Engineer: The target is the ER-bound oxygenase mpaB/mpaB'/Rubber oxygenase catalytic domain-containing protein from Gammaproteobacteria.

Target sequence: MATSGGTTPFTQLLKPVHDRVRGWIIDTVATHDKFGIDYDAPVGDRGLFGPDSVTWKIHADFPGMMAGGIAALMLQTLHPRALAGVWDHSRFREDPLGRLRNTTTFVAATSYAPTADAERLIGIVDRMHARVVGETPEGEPYDARDPELLTWVHCTEMAMFLEGYKRYRRADLPAGAEDAYFDETRCIAEKLGARNVPASRAEMTEYFAAVQPQLRFDERSRATLAVLEAMELPVPVAGVSRRTFLGAGAALLPEWARAHIGRSRRERLVDRAAAAALGRVAPMIRASMSEGVAMRSARRCGAGREALVFD

Starting minibinder: MLFLNFKNITKEEFEIFKFLFNLFLPDLKGIDDEDVKYIVKDLFDLGDSDEDKEFVNVFIYLFRESKQ

Analyst: All structures and binding effects here are computed predictions, plausible but unmeasured.

Engineer: What does the binder mutation D27T do?

Analyst: It is expected to hurt, so the parent stays. Asp27, in a binder loop, forms a salt bridge with target Arg280. With threonine there is no reliable bound pose, perhaps because that charge pairing is gone.

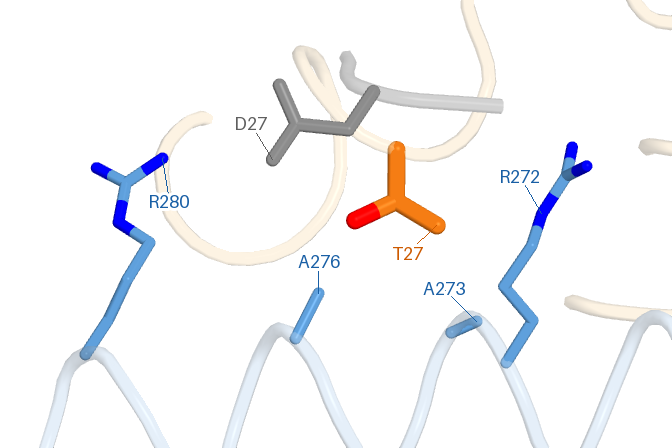
D27T near target Ala276 and Arg280, with the old side chain gray, the new orange and target residues blue. Only one of the repeated predictions is pictured each time, with dashes for its possible hydrogen bonds; the text follows the consensus of the predictions, so the two can differ.

Engineer: What about F24Y, in helix 1?

Analyst: It is predicted to strengthen binding greatly and becomes the parent. Phenylalanine rests against target Val240, Ala273, Ala274 and Ala277. Tyrosine keeps the alanine contacts and hydrogen-bonds to target Thr244 and the Ser241 backbone. Its hydroxyl probably anchors the ring on this flat, nonpolar patch.

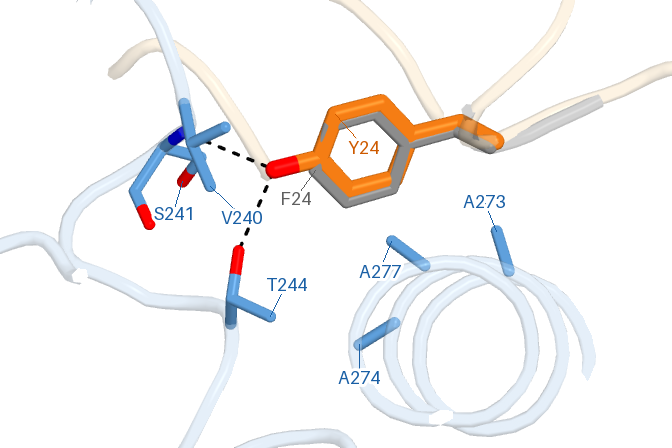
F24Y, with the old binder overlaid on the new pose, near target Ser241, Thr244 and Ala274.

Engineer: And L43I, in helix 2?

Analyst: The predicted effect is negative, so leucine stays. Both residues touch target Val270 and hydrogen-bond through their backbone to target Ser241. Isoleucine loses the packing against that serine, possibly because it branches closer to the backbone.

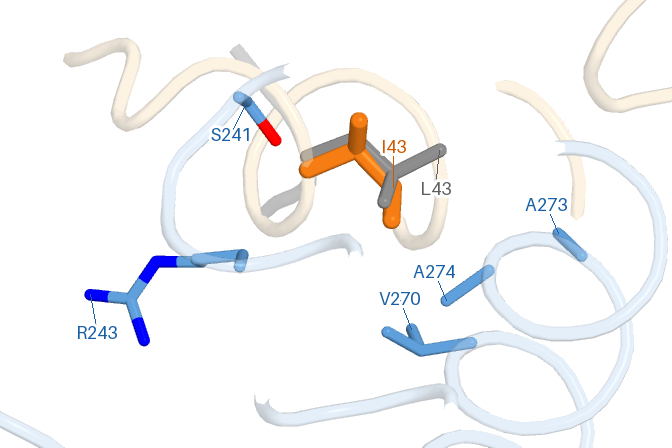
L43I beside target Ser241 and Val270.

Engineer: How does L23A/Y24P/D27N fare?

Analyst: It is a far poorer predicted binder, with no dependable pose, and is dropped. The parent's Leu23 lies against target Ala277, Arg280 and Val281. Alanine trims that side chain, proline removes tyrosine's hydrogen bonds and may distort helix 1, and asparagine removes the charge facing Arg280. Their effects cannot be separated.

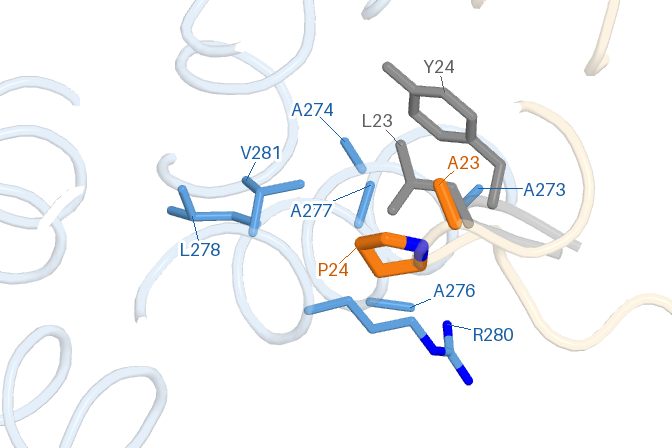
L23A/Y24P laid onto the parent's pose, near target Ala277, Arg280 and Val281.

Engineer: What happens with I16F/Y24V/D35Y?

Analyst: It is predicted to be very damaging and is set aside. In the parent, Ile16 touches target Leu14, Tyr24 supplies its hydrogen bonds, and Asp35 pairs with target Arg265 and Arg266. The variant cannot be placed reliably, and any of the mutations could contribute.

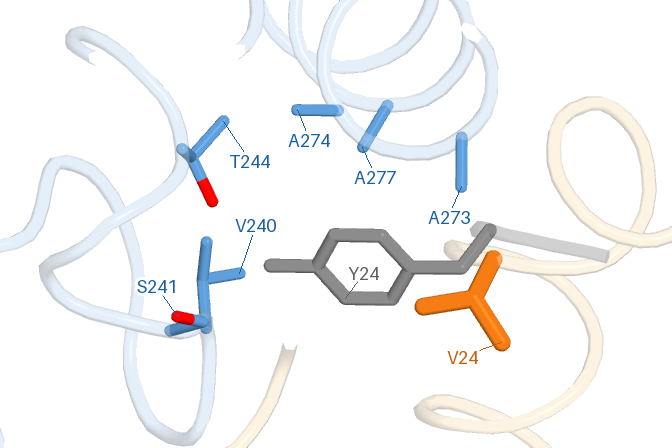
Y24V laid onto the parent's pose, near target Ser241, Thr244 and Ala274.

Engineer: And E34R, in helix 2?

Analyst: It is expected to hurt badly, so glutamate stays. Binder Glu34 only grazes target Arg266, yet arginine leaves the pose uncertain. Repulsion from this arginine-rich stretch is a plausible cause.

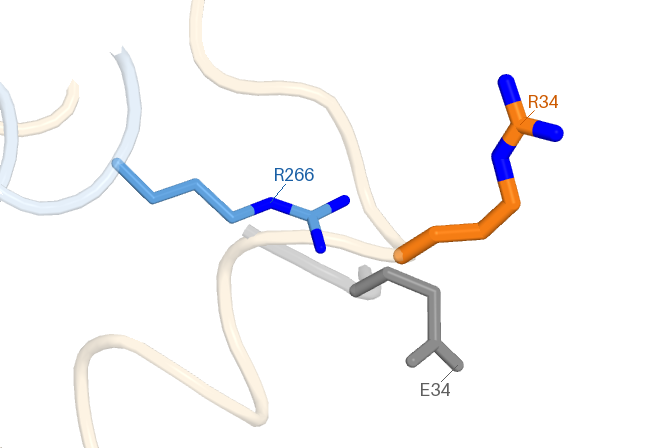
E34R laid onto the parent's pose, beside target Arg266.

Engineer: What does E54D do in helix 3?

Analyst: It is predicted to be tolerated, with no real change, and is not adopted. The charge is conserved, and neither side chain holds a lasting target contact here.

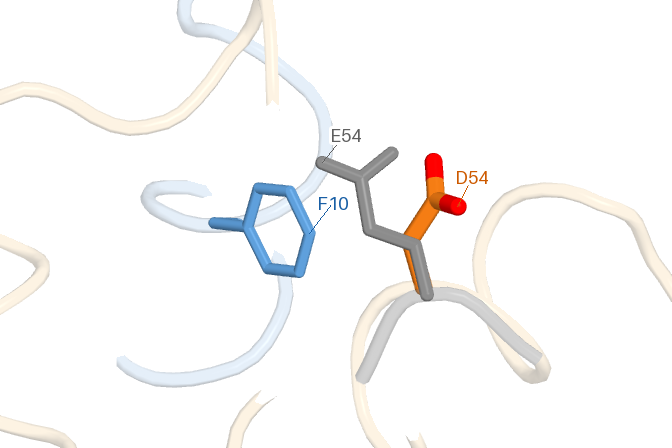
E54D near target Phe10.

Engineer: How about D42S, in helix 2?

Analyst: It is expected to help and joins the parent. Serine keeps the packing on target Val270 but gives up aspartate's salt bridge and backbone hydrogen bond to target Arg243. Binder Asp45 now pairs with that arginine, which may compensate.

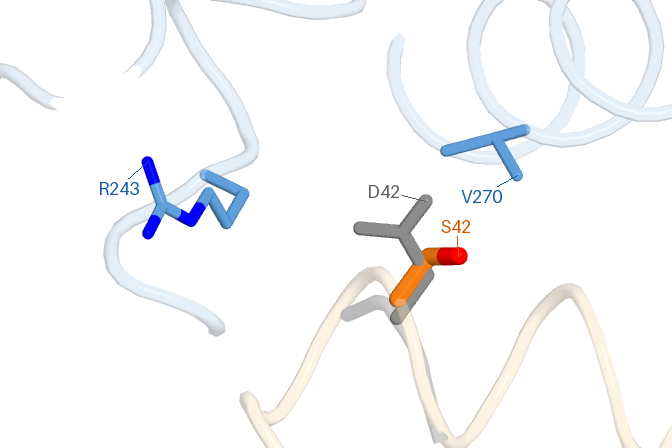
D42S beside target Arg243 and Val270.

Engineer: This round changes loop residues: F3Y/G30D/D45G.

Analyst: That is a better predicted binder and the new parent. Position 3 has no persistent target contact either way. Gly30 only brushes target Arg265, whereas Asp30 hydrogen-bonds to it through its backbone. Gly45 forfeits the salt bridge to target Arg243, so that pairing appears dispensable. Negative charge near Arg265 may be useful, but no mutation earns the credit alone.

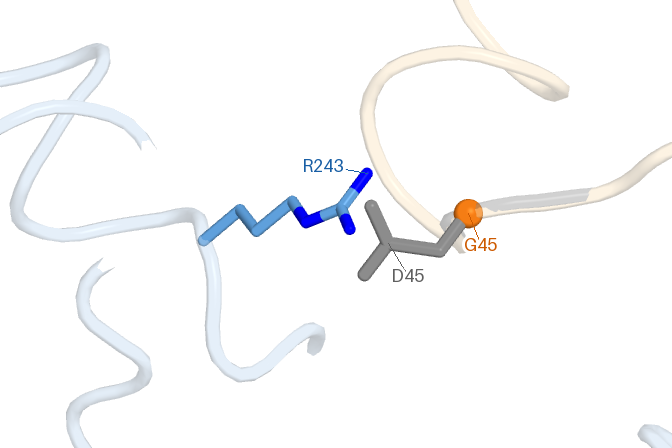
D45G near target Arg243.

Engineer: What about N57D, in helix 3?

Analyst: It is predicted to weaken binding, so asparagine stays. Neither residue steadily contacts the target. Elsewhere, binder Ile16 moves from target Leu13 to Leu14, while binder Phe17 and Phe19 lose target Leu13 and Val237, respectively. The local contacts do not explain why.

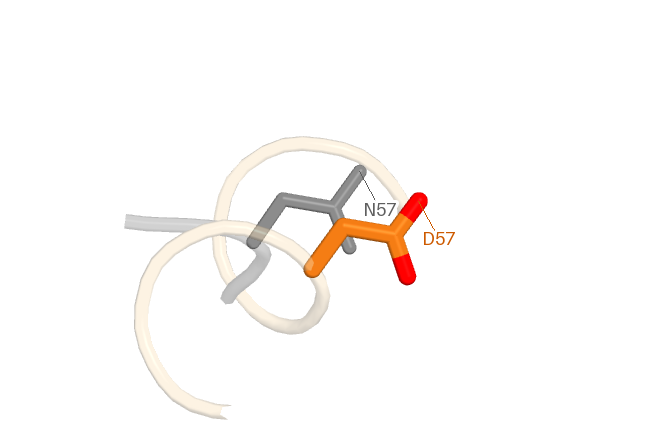
N57D, with no target residue close enough to draw.

Engineer: And the loop mutation P26S?

Analyst: The predicted effect is neutral, and the parent stays. Proline skims target Arg280, while serine hydrogen-bonds to it. That bond may gain little over bonding to water.

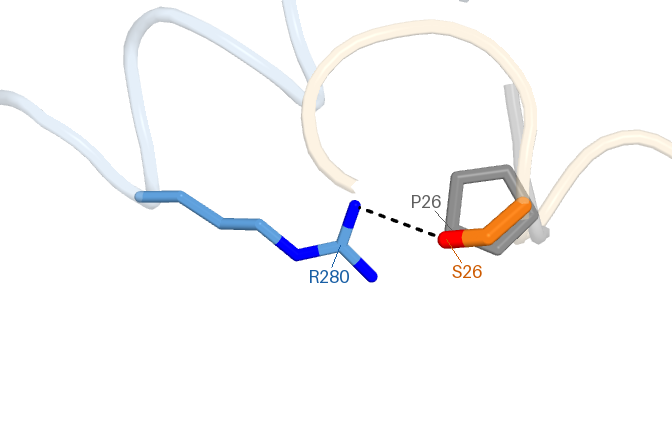
P26S beside target Arg280.

Engineer: How does D35V/F44L/E54L turn out?

Analyst: The predicted effect is strongly negative, so it is dropped. In the parent, Asp35 pairs with target Arg265 and Arg266, Phe44 meets target Ser241, and Glu54 now touches target Phe10. No trustworthy pose remains. Losing the salt bridges is one possible cause among several.

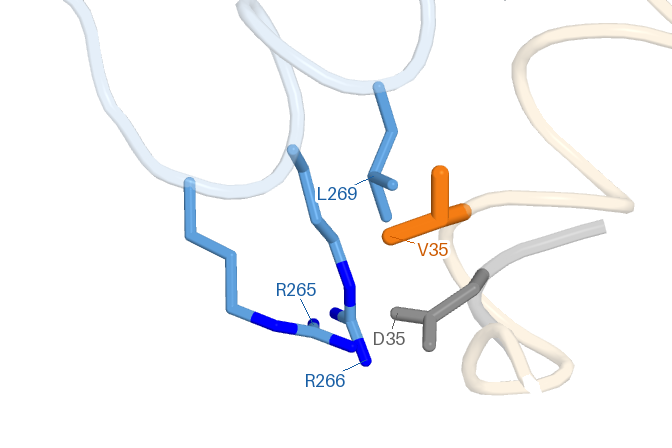
D35V laid onto the parent's pose, near target Arg265, Arg266 and Leu269.

Engineer: What does L23E do in helix 1?

Analyst: It is predicted to weaken binding sharply, so leucine stays. Glutamate still touches target Ala277 and Arg280, but loses Val281 and the backbone hydrogen bond with Ala277. The helix also loses packing on target Leu13 and Val240. Despite the nearby arginine, this site seems to favor a hydrophobic side chain.

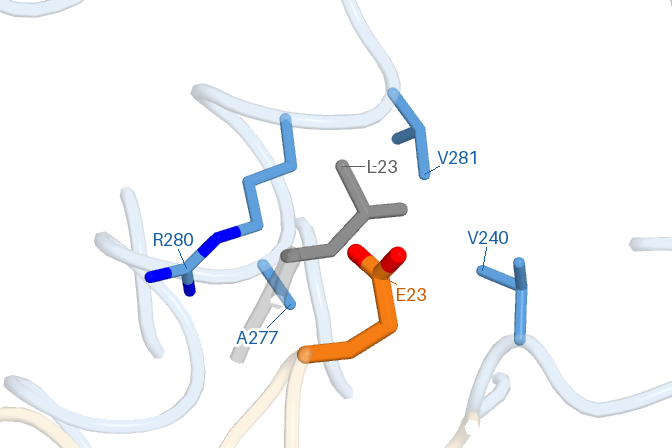
L23E among target Ala277, Arg280 and Val281.

Engineer: And E13D/F19H/D35L?

Analyst: It is a much poorer predicted binder and is discarded. The parent's Glu13 touches target Leu14, Phe19 covers target Val237, and Asp35 makes its salt bridges. The variant has no convincing pose. Every round replacing Asp35 fares badly, which suggests its charge matters, though none changes it alone.

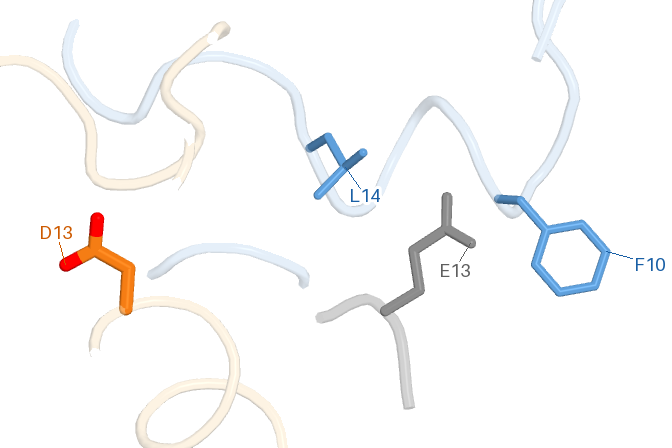
E13D laid onto the parent's pose, near target Phe10 and Leu14.

Engineer: What about Y24M?

Analyst: It is predicted to be highly damaging, so tyrosine stays. Methionine loses the hydrogen bonds to target Ser241 and Thr244 and hardly reaches Ala273 and Ala277. The binder shifts, losing helix 1 contacts with target Leu13 and Val237. A flexible hydrophobic chain apparently cannot replace the ring and hydroxyl.

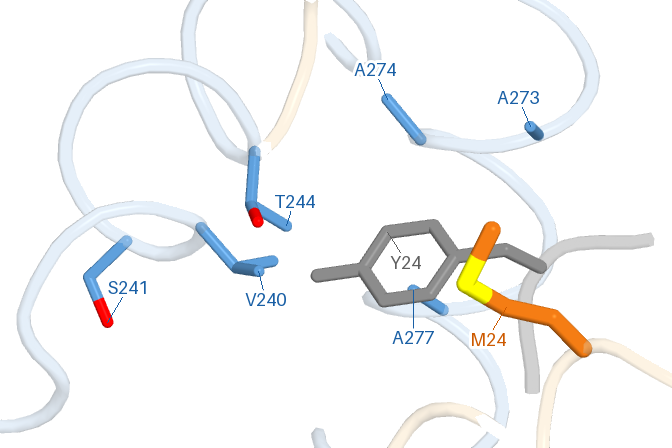
Y24M near target Ser241, Thr244, Ala273 and Ala277.

Engineer: How does F17L/E34D/E65K compare?

Analyst: It is predicted to be tolerated, about level with the parent, and is not kept. Leucine preserves phenylalanine's contacts with target Phe10 and Leu13, either acid at 34 only grazes target Arg266, and position 65 makes no steady contact. The interface chemistry changes little.

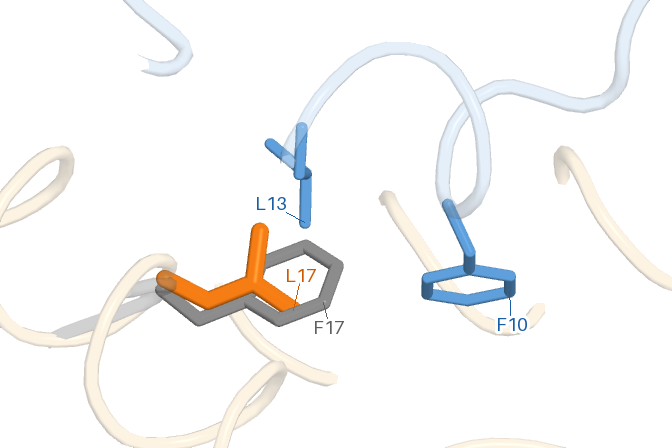
F17L beside target Phe10 and Leu13.

Engineer: And F44Q, in helix 2?

Analyst: It is expected to hurt greatly, so phenylalanine stays. Glutamine trades packing on target Ser241 for a hydrogen bond to the target's Gly239 backbone. Binder Phe19, Leu20 and Phe55 lose target Val237, Val240 and Leu13, respectively, suggesting that the ring supports the surrounding hydrophobic surface.

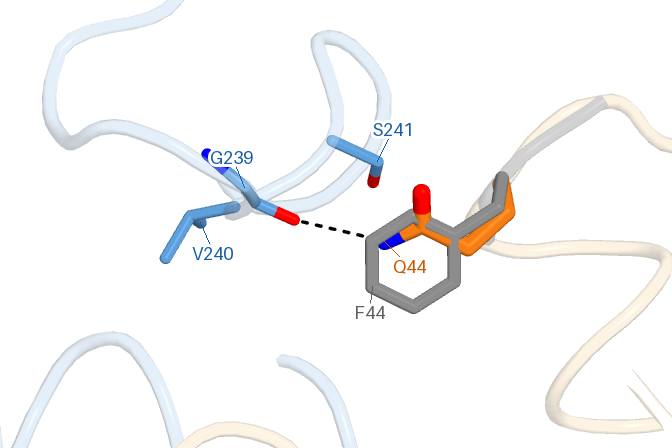
F44Q near target Gly239, Val240 and Ser241.

Engineer: Which design is best overall?

Analyst: The one carrying F3Y/F24Y/G30D/D42S/D45G, a far better predicted binder than the start, with a confidently modelled interface.

Final sequence: MLYLNFKNITKEEFEIFKFLFNLYLPDLKDIDDEDVKYIVKSLFGLGDSDEDKEFVNVFIYLFRESKQ

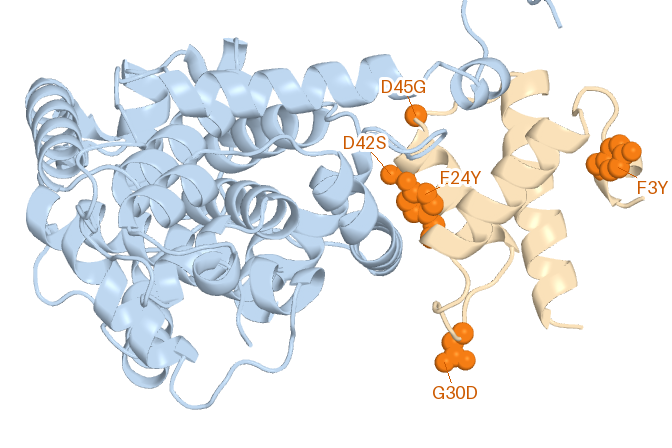
The final complex, with the target pale blue, the binder pale orange and side chains that differ from the start as orange spheres.

Engineer: What does this target want from a binder?

Analyst: The predictions most clearly favor tyrosine at binder position 24, its ring on the target's alanine patch and its hydroxyl reaching Ser241 and Thr244. They favor hydrophobic support from binder Leu23, Leu43 and Phe44, while phenylalanine or leucine at 17 can cover target Phe10 and Leu13.

They also favor acids at particular sites: Asp27 facing target Arg280, probably Asp35 facing target Arg265 and Arg266, and either acid at 34. Near target Arg243, however, serine at 42 is preferred to aspartate.

They argue against arginine at 34, methionine at 24, isoleucine at 43, aspartate at 57, and polar replacements at 23 or 44, even one that offers a new hydrogen bond.